Side-chain changes in a minibinder against a Vagococcus N-acetyltransferase

The binder covers a helical face of an N-acetyltransferase from Vagococcus, where exposed hydrophobic side chains lie among acidic and polar ones, together with neighbouring loops and strands. It is a 66-residue minibinder with two helices, a long connecting loop and a short C-terminal tail.

Target sequence: MTSTTINLRKITHNDHSFIKKLLTNPNLMMTGWGKIFTEDDVHLWINKILTGYQQDGFSYFLVSSAISEPIGIAGLISTTIQGQDYVEVAYIIDEPFQGKGIATIVVKQLITEAFTTYNLSELAIQCALHHTASQRVAQKCGARFAFNYERSQHDQLVPYHVYLIHPVKLKR

Starting binder sequence: MLTEAEVDAKVREYYALEAKVRARAAAQGIDPDTEDWTQGATPEERARLQELLRLYFQNRLRGRWF

Structure prediction before any mutation:
């Protein structure tokens, strides 16, 4: 039983320093997203997140503790995989907070909001094949393997697993 | 796909337009750092800003990981 409270709120430009810390950290970005962001990437990424709120009502959110300590970013992202549209769950948890079950808590919270607040009927989680921790989070959240595909990353083809999550029909 | 020089030119266009729209939003009482600064954009400017972002991420980040 965890007593950890995790808050999600919309990102603003006032979050720039924390976002920059995450997205320029090679330990976080090379293992997860396969790219380290430049300063221009960070600024334009925040603007893209803001556009996502306008277009979808959701995007990445800031993840914080009950005392407003920033922990990471996580969200629901409209994306295309092999020509089909999905909403994916994505996250980056800052290094001091890793290995504490926080990613699973955050992903479960996003799943609940997706199926209730946003009325979505399916979510995807994309995991690089070599990232066993991210695949474990997907499995703990009730996601089921659906298919794999290859994507270009640093001029190499990287295999990805796609997991899908659907609402539980018997709960109302 | 766009060249590096073409992407750089579009980033410069984006920043110039962003600065104009942010100033207009601020004049309307919208805090551009805590609120949606694109509220200062005309429909044409909003569409252009969105297209420039799309082109940037399509060419620089390959439309990946948002």
């Amino acid at each position: 039983m965890t007593s950890t409270t995790i808050n999600l709120r919309k990102i603003t430009h006032n979050d720039h320093s924390f976002i920059k810390k995450l997205l320029t950290n090679p330990n976080l970005m090379m293992t997860g997203w396969g790219k380290i962001f430049t300063e221009d990437d960070v600024h334009l990424w925040i603007n893209k997140i803001l556009t996502g709120y306008q277009q979808d009502g959701f995007s990445y959110f800031l993840v914080s503790s009950a005392i407003s300590e920033p922990i990471g970013i996580a969200g629901l992202i409209s994306t295309t995989i092999q020509g089909q549209d999905y909403v994916e769950v994505a996250y980056i948890i800052d290094e001091p907070f890793q290995g504490k079950g926080i990613a699973t808590i955050v992903v479960k919270q996003l799943i609940t909001e997706a199926f209730t607040t946003y009325n979505l009927s399916e979510l995807a989680i994309q995991c690089a094949l070599h990232h066993t921790a991210s695949q474990r989070v997907a499995q703990k959240c009730g996601a089921r393997f659906a298919f794999n595909y290859e994507r270009s990353q640093h001029d190499q083809l990287v295999p990805y697993h796609v997991y899908l999550i659907h609402p539980v029909k018997l709960k109302r | 796909m766009l060249t590096e020089a073409e992407v750089d030119a579009k980033v410069r266009e984006y920043y110039a337009l962003e600065a104009k729209v942010r100033a207009r939003a601020a004049a309307q009482g919208i805090d551009p750092d805590t609120e949606d600064w694109t509220q200062g954009a005309t429909p044409e400017e909003r569409a252009r800003l969105q297209e420039l972002l799309r082109l940037y991420f399509q060419n620089r980040l390959r439309g990946r990981w948002f």

All structures and outcomes described here are model-based predictions, and none has been tested by experiment. Each step alters the parent, meaning the best design so far, and its changes are discarded unless stated otherwise. Changes always refer to binder residues.

Step 1. Y15N replaces a first-helix tyrosine that hydrogen-bonds to target D40 and lies against H43, and R64V replaces a tail arginine near target R151. The variant's predicted affinity comes out behind the parent's. N15 makes no stable contact, while V64 meets target K35 and F37. Losing the tyrosine's contacts probably costs more than is gained by separating two positive charges.

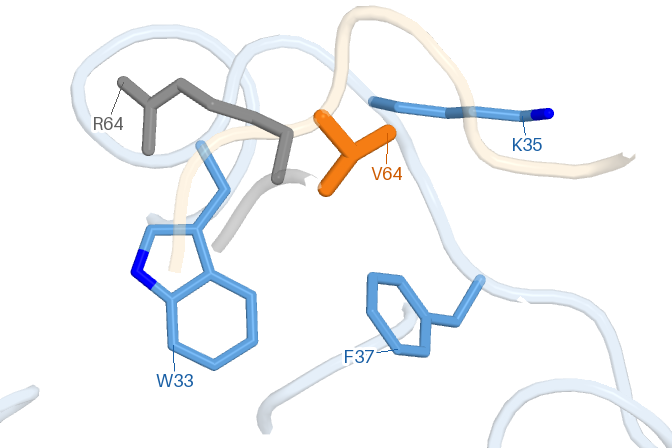
R64V near target W33, K35 and F37, with the old binder superposed on the new pose, the old side chain gray, the new one orange and target residues blue. These views use one predicted model apiece and draw its polar contacts as dashes; the text counts only contacts that most of the models share.

Step 2. W37R changes a loop tryptophan that rests on and hydrogen-bonds to target N47, and Q50L changes a second-helix contact with target T51. With both made, recognition is predicted to deteriorate sharply. The leucine still touches T51, but R37 turns to target H13, and binder T38 loses its bond to target Q54. The indole may help hold the loop in place.

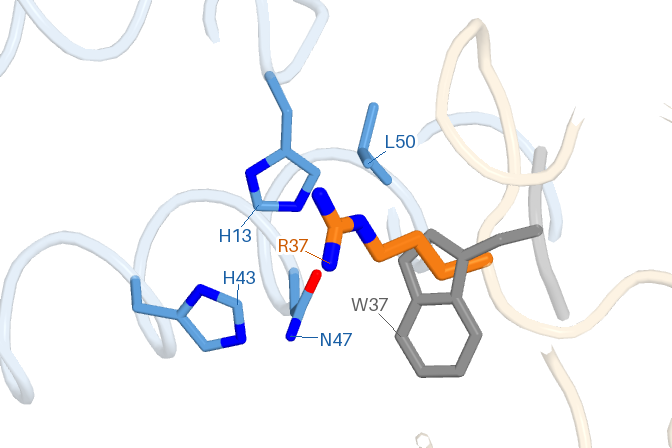
W37R with target H13, H43, N47 and L50.

Step 3. D36E lengthens a loop residue bonded to target Q54, and L61Y enlarges a leucine lying against target K35 and F37. Modelled binding trails the parent's by a wide margin. E36 loses its partner, Y61 adds a hydrogen bond to target D41, and the binder shifts, parting its Y15 from target D40 and H43. The new bond apparently cannot repay this displacement.

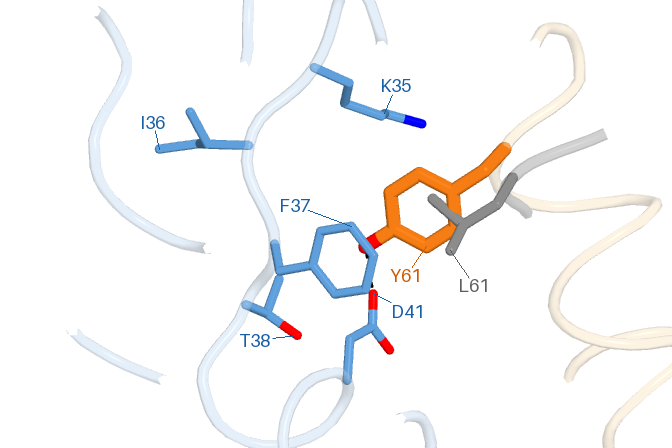
L61Y with target K35, I36, F37, T38 and D41.

Step 4. W37S removes the indole from target N47, and F57W enlarges a second-helix ring seated on target L44, W45 and K48. Computed affinity comes out behind the parent's. W57 additionally reaches target F37 and D41, but S37 has no lasting contact and binder T38 again releases target Q54. The weakened loop may outweigh the broader packing.

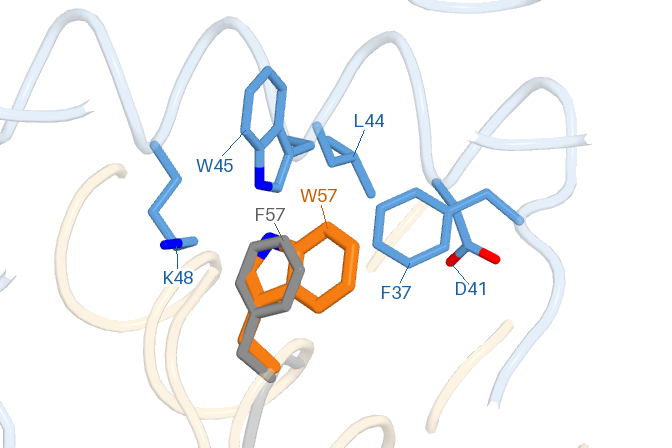
F57W with target F37, D41, L44, W45 and K48.

Step 5. D33E alters a loop residue whose backbone bonds to target T12, H13 and N14. Y56F removes the hydroxyl from a second-helix tyrosine that bonds to target D41 and covers L44. Recognition is expected to deteriorate. F56 keeps the packing without the bond, and E33 keeps only the bond to H13, so lost polar contacts at either site could be responsible.

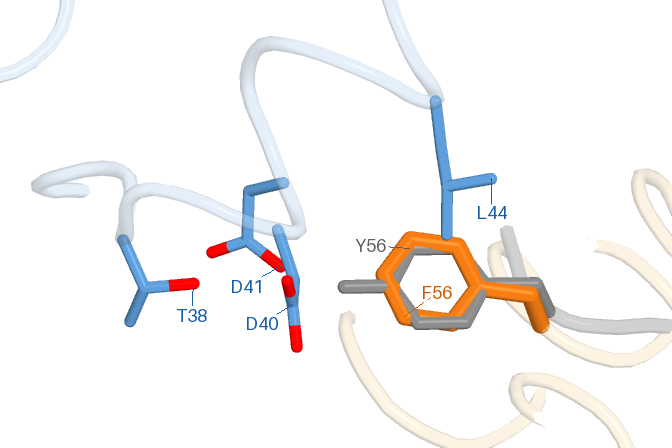
Y56F with target T38, D40, D41 and L44.

Step 6. D33E, at the backbone contact with target T12 to N14, is now paired with Y56Q, at the contact with target D41 and L44. Predicted binding falls far short of the parent's. The variant cannot be placed reliably, so its contacts are unknown. Only position 56 differs from step 5, which suggests that an aromatic ring serves better there than a flexible amide.

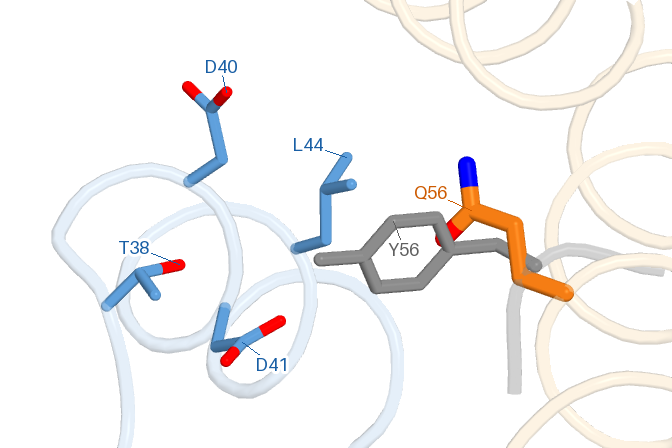
Y56Q, with the variant superposed on the parent's pose, beside target T38, D40, D41 and L44.

Step 7. R64P replaces the arginine near target R151, and F66Y adds a hydroxyl to the terminal ring lying on target W45. Predicted affinity comes out ahead, and this variant becomes the parent. P64 rests against target R151 and Q153, while Y66 settles among target W33, Y60, E88 and A90. Proline plausibly removes repulsion and stiffens the tail, although the two contributions are not separated.

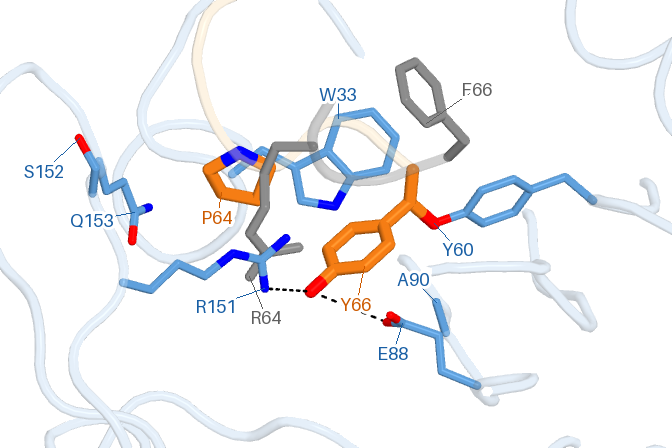
F66Y and R64P with target W33, Y60, E88, A90, R151, S152 and Q153.

Step 8. P64T replaces the proline on target R151 and Q153, and Y66H replaces the tyrosine among target W33, Y60, E88 and A90. Recognition is predicted to continue essentially unaltered. T64 moves to target W33 and K35, and H66 only grazes the surface. The tail seems able to trade one set of contacts for another.

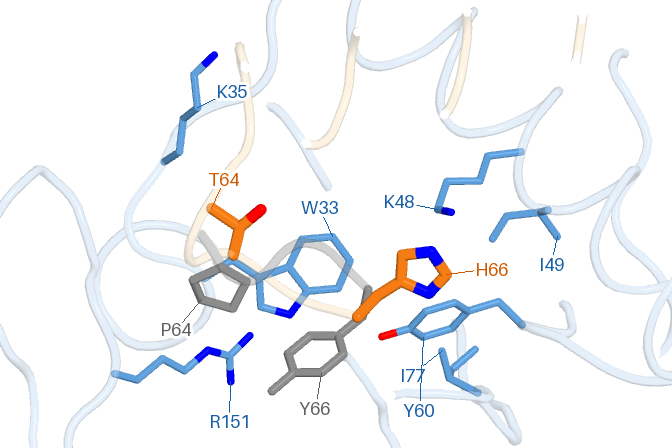
Y66H and P64T with target W33, K35, K48, I49, Y60, I77 and R151.

Step 9. T34S trims a loop residue at the fringe of target T12 and N14, and W65Y replaces a tail indole resting on target W33. Modelled binding surpasses the parent's, and both changes are kept. S34 remains marginal, whereas Y65 lies against target R151. Aromatic rings pack well on arginine, making the tail the likelier source of the gain, though neither change is tested alone.

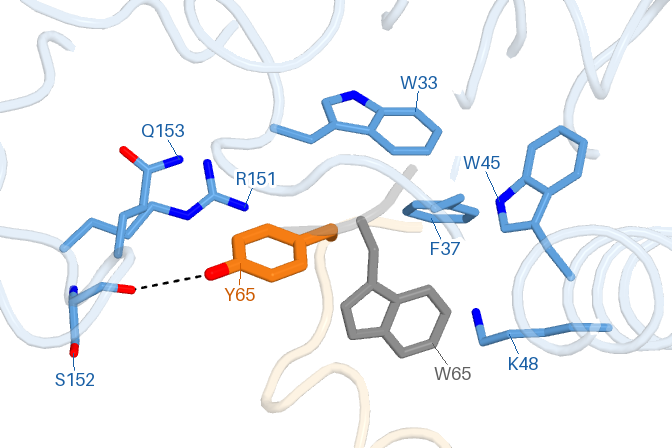
W65Y with target W33, F37, W45, K48, R151, S152 and Q153.

Step 10. R22Y removes a first-helix hydrogen bond donor to target H13, and Y56H replaces the tyrosine bonded to both side chain and backbone of target D41. Computed affinity comes out behind the parent's. H56 retains the side-chain bond and the contact with target L44, but Y22 finds no stable partner, and the binder loop loses bonds to target H13, N14 and Q54. Either change may contribute.

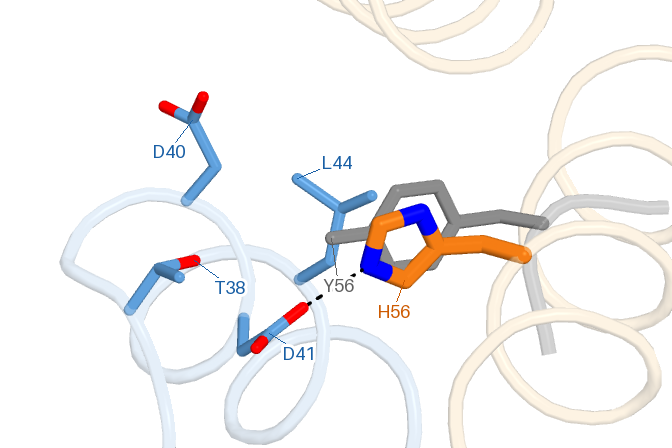
Y56H with target T38, D40, D41 and L44.

Step 11. D33Y alters the backbone contact with target T12 to N14, and Y66W enlarges a ring now lying on target W33 and F37. Recognition is expected to stay about the same. Y33 leans on target H13 and keeps only that backbone bond, while W66 adds target W45. Extra packing and a salt bridge from binder E35 to target K10 may offset hydrogen bonds lost here and elsewhere.

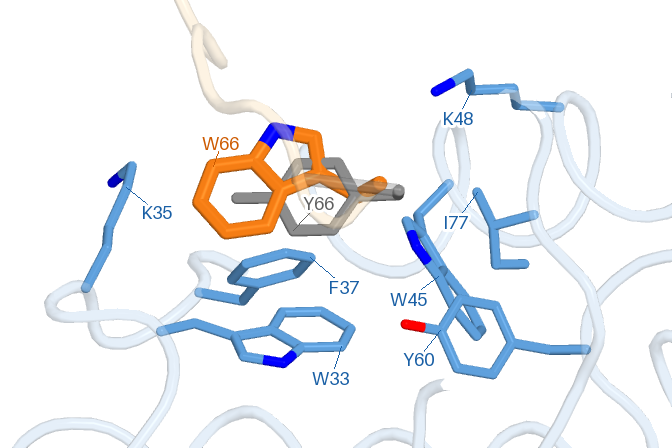
Y66W with target W33, K35, F37, W45, K48, Y60 and I77.

Step 12. Q50D shortens the residue touching target T51, and Y66F restores the original phenylalanine in place of the tyrosine on target W33 and F37. Predicted binding exceeds the parent's, and both changes are carried forward. D50 scarcely reaches the target. F66 contacts target W33, K35 and F37, its backbone bonds to W45 and K48, and binder P64 gains target Q126 and Y160. A better-seated tail is a plausible cause, but an effect of D50 cannot be excluded.

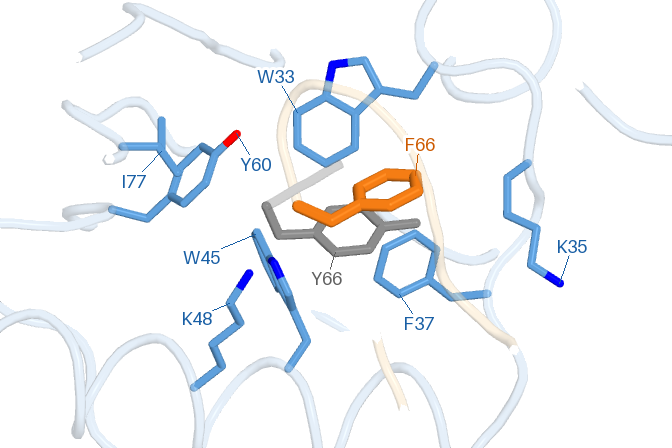
Y66F with target W33, K35, F37, W45, K48, Y60 and I77.

Step 13. Y15R replaces the ring spanning target D40, H43 and L44. Y65W replaces a tyrosine that now lies against target W33, A90 and Q126 and bonds to Y60, E88 and Q126. Modelled affinity comes out behind the parent's. R15 forms a salt bridge with D40 but leaves L44, and W65 moves toward target K35, F37 and W45. Neither replacement reproduces its tyrosine's mix of packing and hydrogen bonding, which may explain the loss.

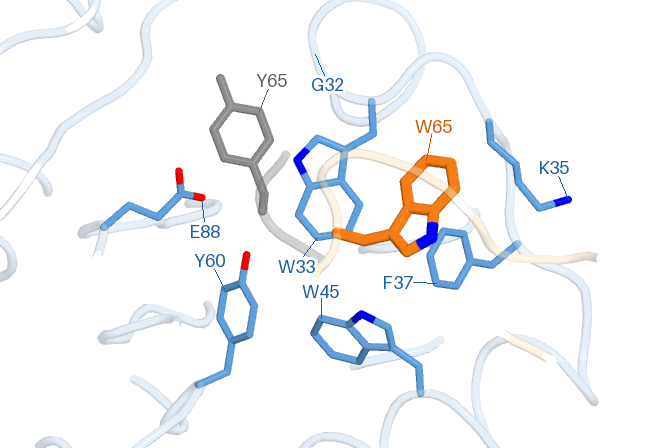
Y65W with target G32, W33, K35, F37, W45, Y60 and E88.

Step 14. Y14F changes a first-helix tyrosine that covers target L44 and bonds to N47, and P32T changes a loop proline that only brushes target H13. Recognition is predicted to remain much as it is. F14 preserves the packing without the bond, and T32 stays peripheral. The ring at position 14 appears to matter more than its hydroxyl.

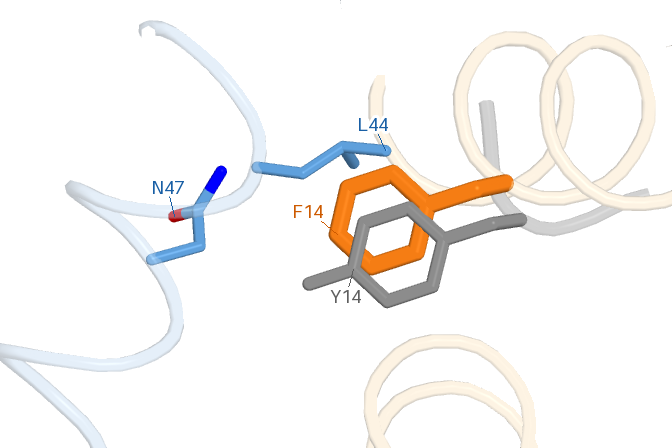
Y14F with target L44 and N47.

Step 15. Y56G deletes the side chain on target D41 and L44, and L61F enlarges the leucine against target K35, F37 and D41. Computed binding lags far behind the parent's. G56 makes no persistent contact, F61 moves to target G34, and the repositioned binder loses first-helix packing on target D40 and H43. A gap next to added bulk probably unseats the binder.

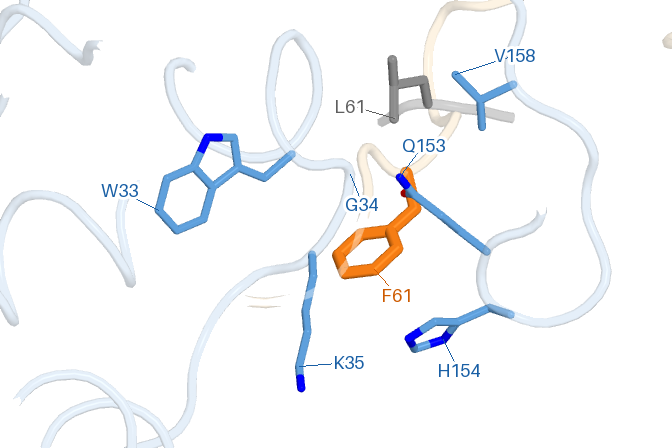
L61F, with the old binder superposed on the new pose, near target W33, G34, K35, Q153, H154 and V158.

Step 16. Y56N and L61A shrink the same two residues, which together cover target K35, F37, D41 and L44. Predicted affinity comes out far behind the parent's. N56 still bonds to D41 and touches L44, but A61 loses contact, the binder shifts, and its bonds to target T12 and H13 break. A hydrogen bond seems insufficient without the surrounding packing.

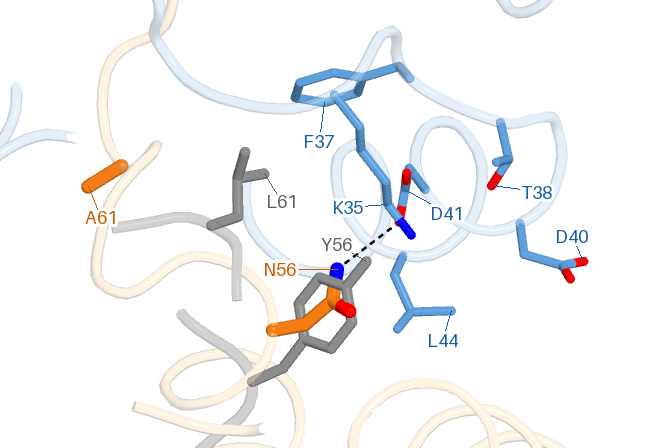
Y56N and L61A with target K35, F37, T38, D40, D41 and L44.

Step 17. W37L replaces the indole bonded to target N47, and L61V shortens the leucine on target K35, F37 and D41. Recognition is expected to deteriorate severely. V61 keeps the same neighbours, while L37 touches target N47 and L50 without a hydrogen bond, and bonds to target T12 and H13 are lost. A disturbed loop would fit steps 2 and 4, although valine may also fill its site less well.

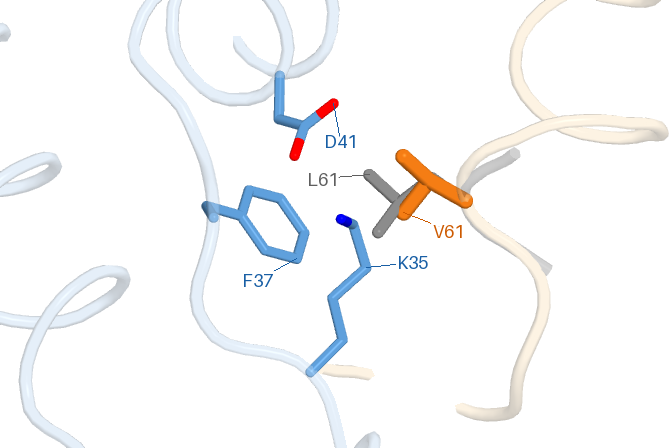
L61V with target K35, F37 and D41.

Step 18. Y56M exchanges the tyrosine on target D41 and L44 for a flexible nonpolar chain, and L61F puts a ring at the contact with target K35, F37 and D41. Modelled binding trails the parent's greatly. In a shifted pose, M56 retains only L44 and F61 lies on target F37 and W45. Both have left D41, suggesting that hydrophobic bulk alone does not satisfy this patch.

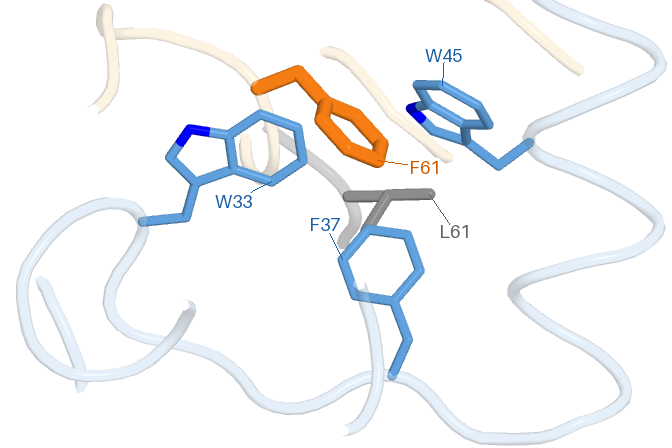
L61F, with the old binder superposed on the new pose, near target W33, F37 and W45.

Step 19. R22L and T38A remove side chains that hydrogen-bond to target H13 and Q54, respectively. Computed affinity comes out behind the parent's. Neither new residue holds a contact, and binder D33 loses its bonds to target T12 and N14. These polar contacts probably help secure the edges of the interface.

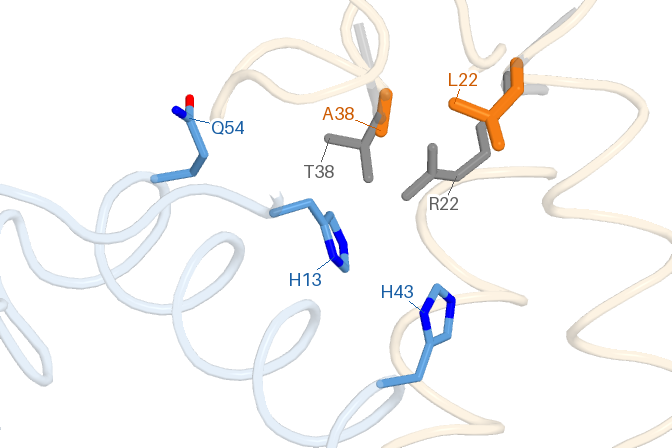
R22L and T38A with target H13, H43 and Q54.

The best design overall is the one from step 12, which is predicted to bind far better than the starting design and has a confidently modelled interface. It carries T34S, Q50D, R64P and W65Y, with position 66 returned to phenylalanine.

Final binder sequence: MLTEAEVDAKVREYYALEAKVRARAAAQGIDPDSEDWTQGATPEERARLDELLRLYFQNRLRGPYF

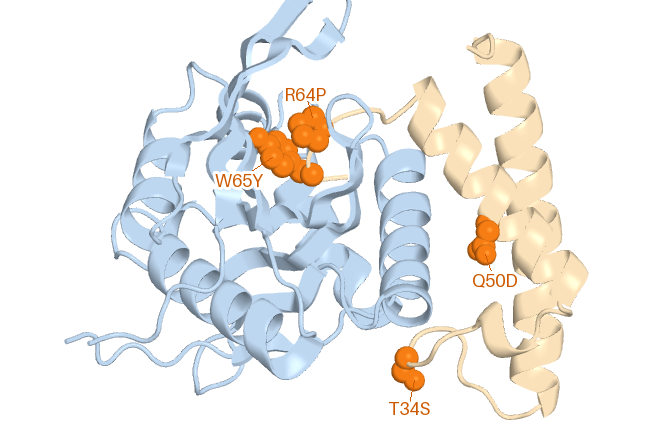
The final complex, with the target pale blue, the binder pale orange and side chains that differ from the start shown as orange spheres.

Against this target, the predictions favor aromatic and aliphatic packing along the helix around target L44, supplied by binder Y14, Y15, L53, Y56 and F57. Tyrosine is preferred at binder positions 15 and 56, where it also bonds to target D40 and D41, whereas phenylalanine appears sufficient at 14. Leucine is favored at binder position 61, since every variant with a larger or smaller residue there has much weaker predicted binding. Around this core, the models favor binder W37 on target N47, binder R22 and the D33 backbone at target H13, and binder D36 and T38 at target Q54.

Every predicted gain includes a change in the tail. The favored tail has an uncharged residue such as proline at 64, near target R151, followed by tyrosine at 65 reaching the target strands and phenylalanine at 66 against target W33 and F37. The predictions argue against a positive charge beside target R151, resizing binder L61, removing the rings at binder positions 15, 37 or 56, and stripping hydrogen bonds from the rim. Because the changes come in pairs, these preferences for single positions remain inferences.